# A minibinder for a Rhodothermales BLUF domain protein

The binder covered a mixed surface on its target, a BLUF domain-containing protein from Rhodothermales: a helical stretch of leucines and charged residues, neighbouring strands, and a loop with a tryptophan between two aspartates.

Target sequence: MSDPLDVVGHAPDPLHGLAYVSTPTEPFSDRDLSDLLLAARRWNAAHGVTGKLVVLEDGDQIVRFAQWIEGPRNALEACIRRIVADPRHDAIDVRRRGPVEARRFPDWDMAIQPASGATFARAADDLSSGGD

Starting binder, 91 residues: SKEERLYKESKKIMSDFFKEKGLEETNQGEFYDKYFDRLFNAALEDLSEDLEEAKTKKEFKKVLKKMLSLLGQQFLSKSEEKEFQKKIEAL

Modelled complex:
């Protein structure tokens, strides 16, 4: 068995969650979405972050995002800094932030769901309120 | 064309996997149905040189495996992607 000090000294940060809504500075094409998903999933996997993205469509373009992410507190703080610094996002509205008891999307580096104008607000609310 | 063949083979393999795993009637399945063609076309831009240079069945299969890996990353959860990768390797 390994030394108990090795186990005690390196507990991970408490699990936190973050829900936000944002508007891209220009509507996202399919190529923009593909690039976003690949980059976000790599970063999330590397930092122990999981979550879900809801996208509002206008024709073939994406015009709003609602996202829930969960993971170690320090990872989420880094993610917030990246989101705020990203010139592709505007009008960022953080709707929930703080500790959570369990991951909602543990098997997803970033799950994704499209929404229409009629359903986007409800889906965004569900992300921030924890669904059920 | 090689592009049409790549599309048909990738779509069949992924759709069969969605059916096998019971994913068709879920939010994940809805996204897949709506976005497969769109994300396939985006990924095809990344693989177009490889596909143009593929002249044998073995070379085409290598491109097919790359496409399926990219699409798996777009449409599948972490555990589903691992299982799907085993199916890709068995092609």

All structures and outcomes here came from computation, and none was measured experimentally. Each candidate made replacements in the best binder so far, called the parent, and was compared with it.

## 1. Position 38

Changing arginine 38 to glutamine, in helix 2, was predicted to weaken binding greatly. The arginine had formed salt bridges with target Asp30 and Glu57 and a hydrogen bond to the Asp60 backbone. Shorter, neutral glutamine reached only Asp30, suggesting that this acidic patch favored a long, positive side chain.

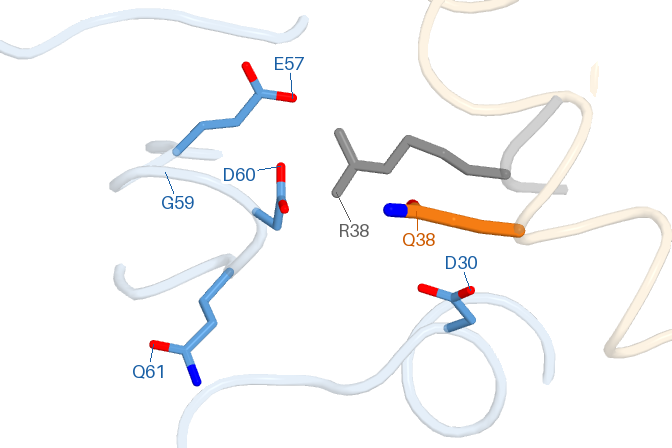
Arginine 38 to glutamine, with the old side chain gray, the new one orange, and target residues including Asp30, Glu57 and Asp60 blue. Only one of the repeated predictions is pictured each time, with dashes for its possible hydrogen bonds; the description keeps to bonds found in a majority of the models.

## 2. Positions 73 and 74

Versus the parent, glutamine 73 to lysine with glutamine 74 to isoleucine was predicted to bind better. Both helix 3 positions still touched target Leu38 and bonded to Arg41 through their backbones, although position 74 lost its side-chain hydrogen bonds. Elsewhere, binder Leu39 met target Asp30, and binder Arg38 lost its bridge to Glu57. Isoleucine may have suited the leucine surface, but the two effects were not separated. Both replacements were carried forward.

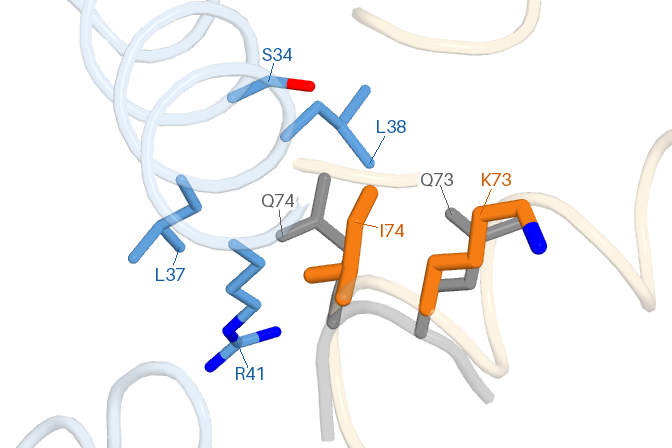
Glutamine 73 to lysine and glutamine 74 to isoleucine, beside target Ser34, Leu37, Leu38 and Arg41.

## 3. Position 74

Isoleucine 74 to valine gave a binder expected to be looser than the parent. Valine kept the contacts with target Leu38 and Arg41, so these did not explain the drop. Being one carbon smaller, it may have filled the space less well.

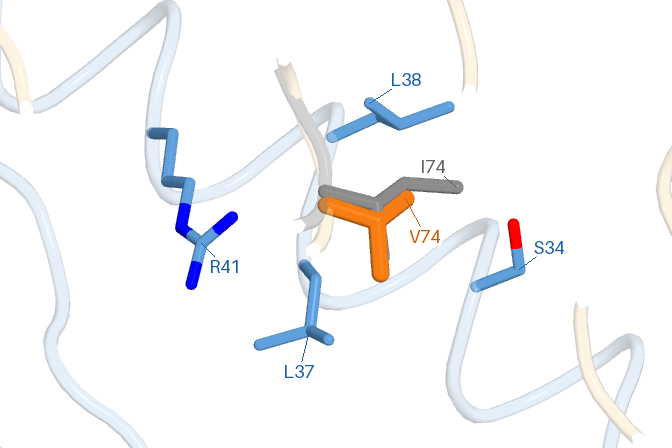
Isoleucine 74 to valine, near target Leu38 and Arg41.

## 4. Positions 38 and 76

The computed consequence of arginine 38 to leucine with leucine 76 to glutamate was greatly weakened binding. No reliable bound arrangement emerged. Leucine could not replace the salt bridge to target Asp30, and loop position 76, which had grazed target Trp108, gained a charge. Either might have been responsible.

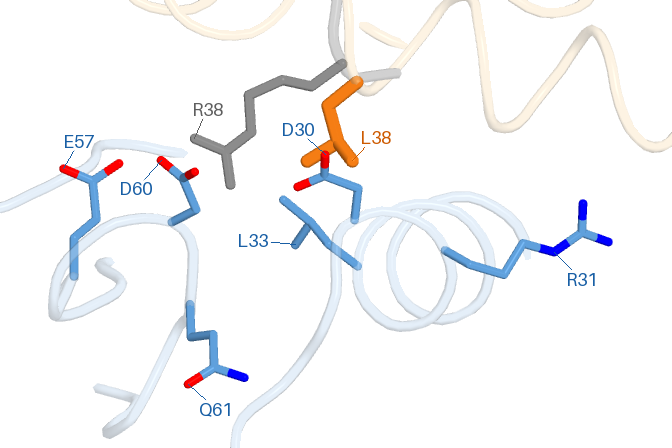
Arginine 38 to leucine, overlaid on the parent's pose near target Asp30, Glu57 and Asp60.

## 5. Position 34

Changing lysine 34 to tyrosine, in helix 2, was predicted to weaken binding. Tyrosine still lay against target Glu57, but a hydrogen bond replaced the salt bridge. The lost charge pairing was a plausible cause.

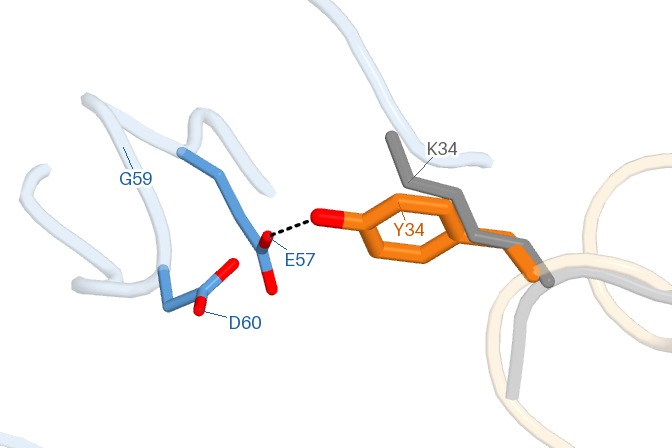
Lysine 34 to tyrosine, beside target Glu57, Gly59 and Asp60.

## 6. Positions 73 and 74

Against the parent, lysine 73 to glutamine with isoleucine 74 to alanine was modelled as binding worse. Both backbone bonds to target Arg41 survived, but neither side chain rested on target Leu38 any longer. Covering that leucine therefore appeared useful.

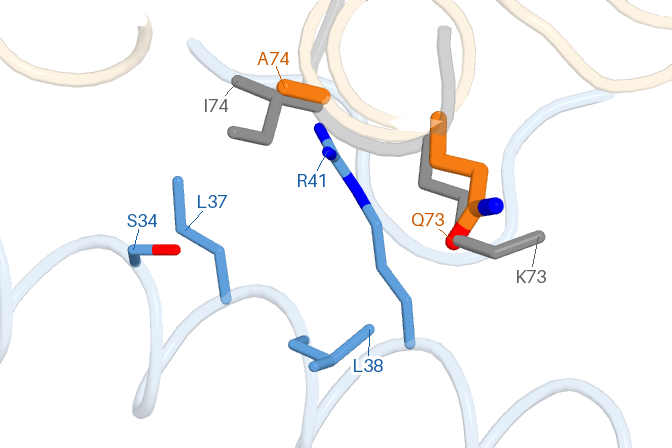
Lysine 73 to glutamine and isoleucine 74 to alanine, near target Leu38 and Arg41.

## 7. Position 35

Tyrosine 35 to aspartate gave a binder expected to be far looser, and it could not be placed with confidence. From helix 2, the tyrosine had contacted target Leu33 and hydrogen-bonded to Glu57. Aspartate presumably sacrificed the ring's packing while bringing negative charge toward that glutamate.

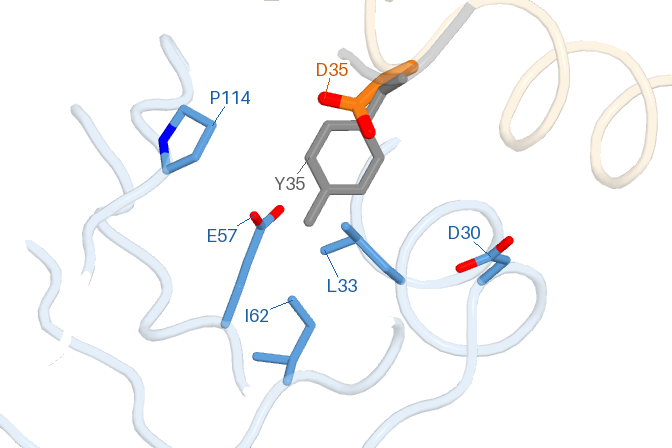
Tyrosine 35 to aspartate, with target Leu33, Glu57 and Pro114.

## 8. Positions 38 and 45

The predicted result of arginine 38 to glutamine with glutamate 45 to arginine was much weaker binding. Position 38 lost its bonds to target Asp30 and Asp60. Further along helix 2, position 45 traded a salt bridge with target Arg31 for one with Asp30, leaving two positive charges close together. The glutamine had already been costly alone, so the charge reversal's share was unclear.

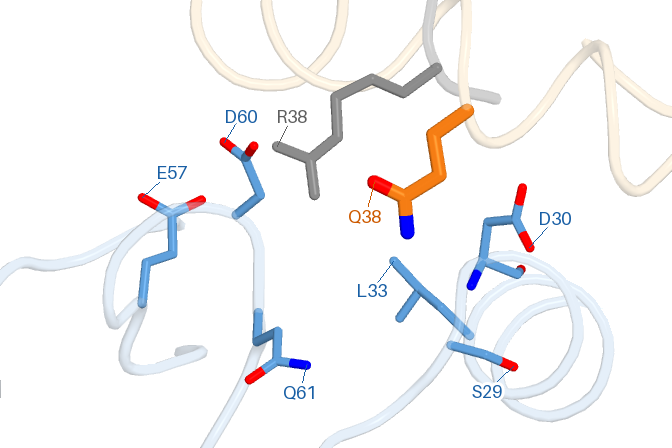
Arginine 38 to glutamine, near target Asp30, Glu57 and Asp60.

## 9. Positions 34 and 74

Combining lysine 34 to histidine with isoleucine 74 to asparagine was predicted to weaken binding sharply. Histidine offered target Glu57 a hydrogen bond instead of a salt bridge, while the small, polar asparagine only skimmed the surface around target Leu38. The two losses may have added up.

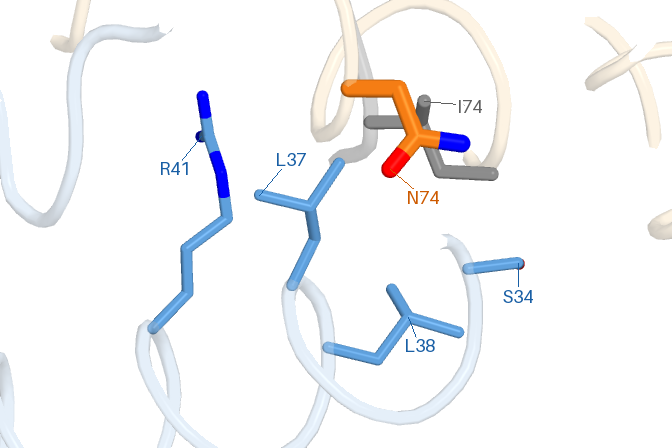
Isoleucine 74 to asparagine, beside target Ser34, Leu37, Leu38 and Arg41.

## 10. Position 43

Versus the parent, alanine 43 to leucine was predicted to bind better. This helix 2 alanine had made no consistent target contact, whereas leucine lightly brushed target Ser34 and Leu38. Such faint contact hardly explained the gain, though the larger side chain might have filled a gap or steadied the binder's helices. The replacement was carried forward.

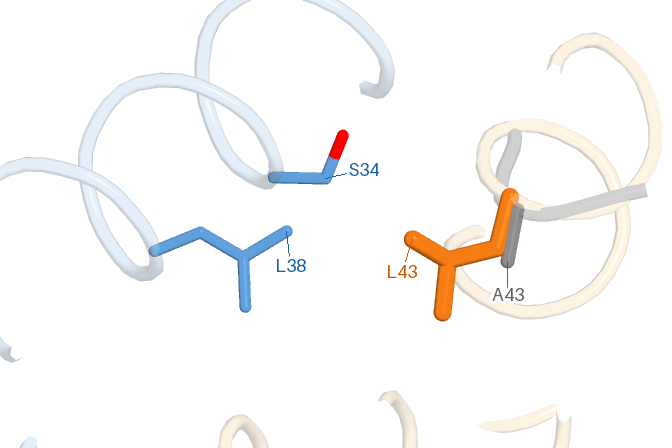
Alanine 43 to leucine, near target Ser34 and Leu38.

## 11. Position 28

Glutamine 28 to serine gave a binder expected to be roughly on par with the parent. Either side chain lay against target Trp108, suggesting some tolerance at this helix 2 position. The parent kept its glutamine.

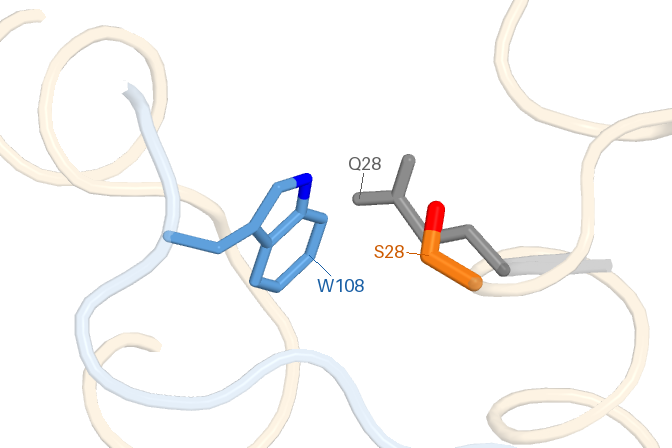
Glutamine 28 to serine, beside target Trp108.

## 12. Positions 38 and 46

The computed consequence of arginine 38 to glutamate with aspartate 46 to tyrosine was much weaker binding. Glutamate put a negative charge beside target Asp30, probably turning attraction into repulsion. In the same helix, position 46 exchanged its salt bridge with target Arg31 for a hydrogen bond to target Asp35, at an unknown separate cost or benefit.

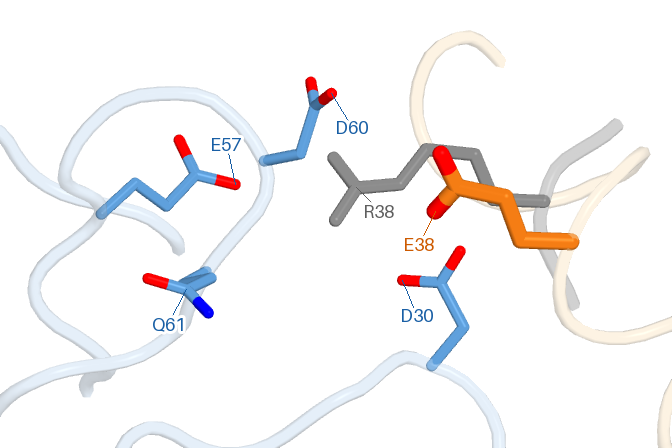
Arginine 38 to glutamate, with target Asp30, Glu57 and Asp60.

## 13. Position 39

Changing leucine 39 to lysine, in helix 2, was predicted to weaken binding greatly. Leucine had rested on target Asp30 and Leu33, while the lysine variant yielded no dependable complex. Despite the nearby aspartate, this spot seemed to need nonpolar packing more than charge.

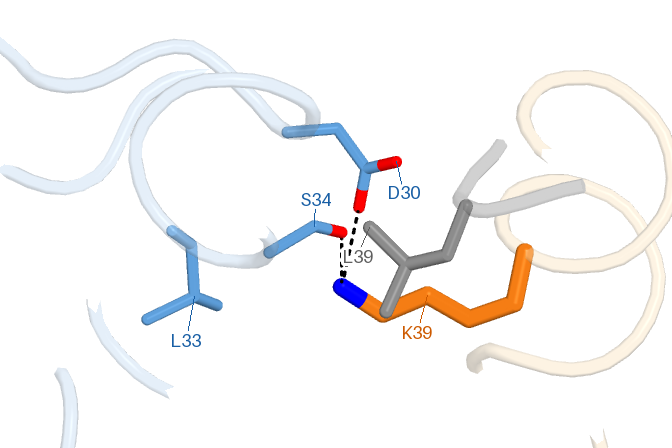
Leucine 39 to lysine, near target Asp30, Leu33 and Ser34.

## 14. Position 38

Compared with the parent, arginine 38 to phenylalanine was modelled as binding far worse. The ring touched target Asp30 but supplied neither the salt bridge nor the bond to the Asp60 backbone. Bulk apparently could not substitute for arginine's charge and hydrogen bonding.

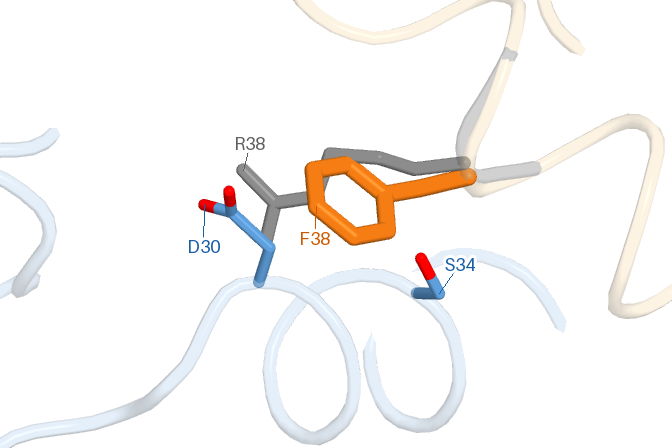
Arginine 38 to phenylalanine, with the parent overlaid on the new pose near target Asp30 and Ser34.

## 15. Positions 28 and 74

Glutamine 28 to glutamate with isoleucine 74 to glutamine gave a binder expected to be looser. Position 28 stayed against target Trp108, and glutamine 74 added hydrogen bonds to target Ser34 while still touching Leu38. These contacts did not explain the decline, which might have reflected the new charge or the cost of burying a polar amide.

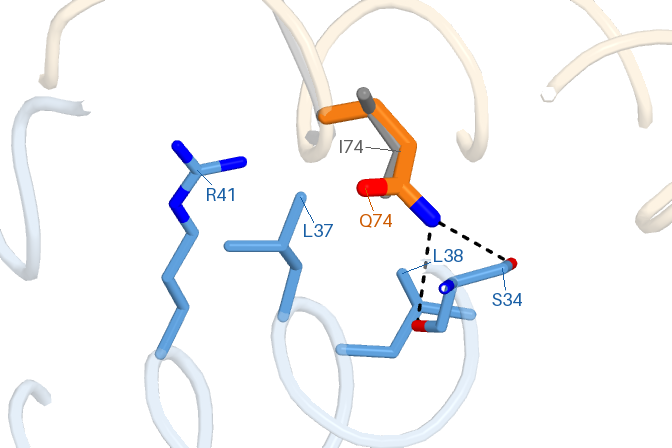
Isoleucine 74 to glutamine, beside target Ser34, Leu37, Leu38 and Arg41.

## 16. Position 39

The predicted effect of leucine 39 to isoleucine was weakened binding. The side chain left target Asp30 and Leu33 for Ser34. As both residues are nonpolar and equal in size, the difference probably lay in where they branch.

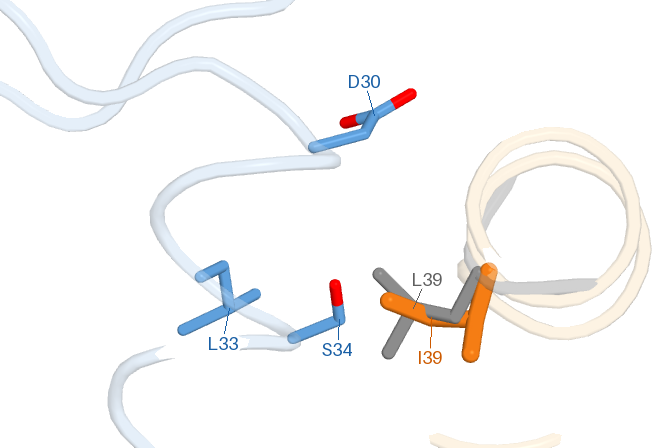
Leucine 39 to isoleucine, near target Asp30, Leu33 and Ser34.

## The final design and what the target favored

Candidate 10 was the best overall, carrying alanine 43 to leucine, glutamine 73 to lysine and glutamine 74 to isoleucine. It was predicted to bind far better than the start, with a confidently modelled interface.

Final sequence: SKEERLYKESKKIMSDFFKEKGLEETNQGEFYDKYFDRLFNALLEDLSEDLEEAKTKKEFKKVLKKMLSLLGKIFLSKSEEKEFQKKIEAL

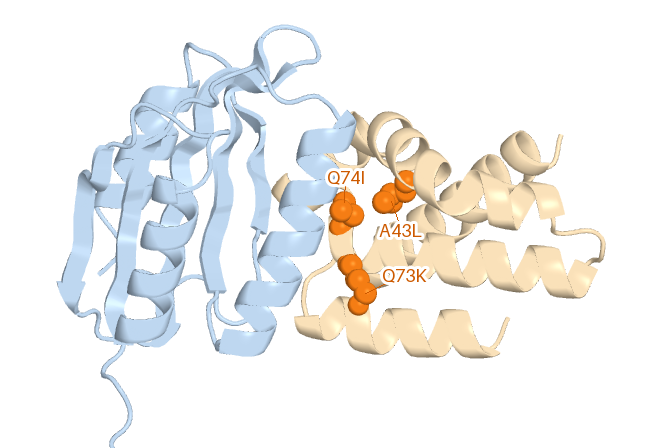
The final complex, with the target pale blue, the binder pale orange, and side chains that differ from the start as orange spheres.

In binder helix 2, the predictions favored Arg38 and Lys34 facing the target's acidic Asp30 and Glu57, with aromatic Tyr35 and nonpolar Leu39 covering target Leu33. Around target Leu38, they favored sizeable nonpolar side chains: binder Leu43 and Ile74, the latter alongside Lys73.

Other contacts persisted without being tested alone. Binder Phe31 lay on target Ile112 and Pro114, binder Asp46 paired with target Arg31, and binder residues 77 to 79 held the target's loop from Asp107 to Asp109. Binder position 28 tolerated serine.

The predictions argued against neutral or acidic residues at binder position 38, losing the positive charge at 34, aspartate at 35, charge or altered branching at 39, and smaller or, less certainly, polar side chains at 74.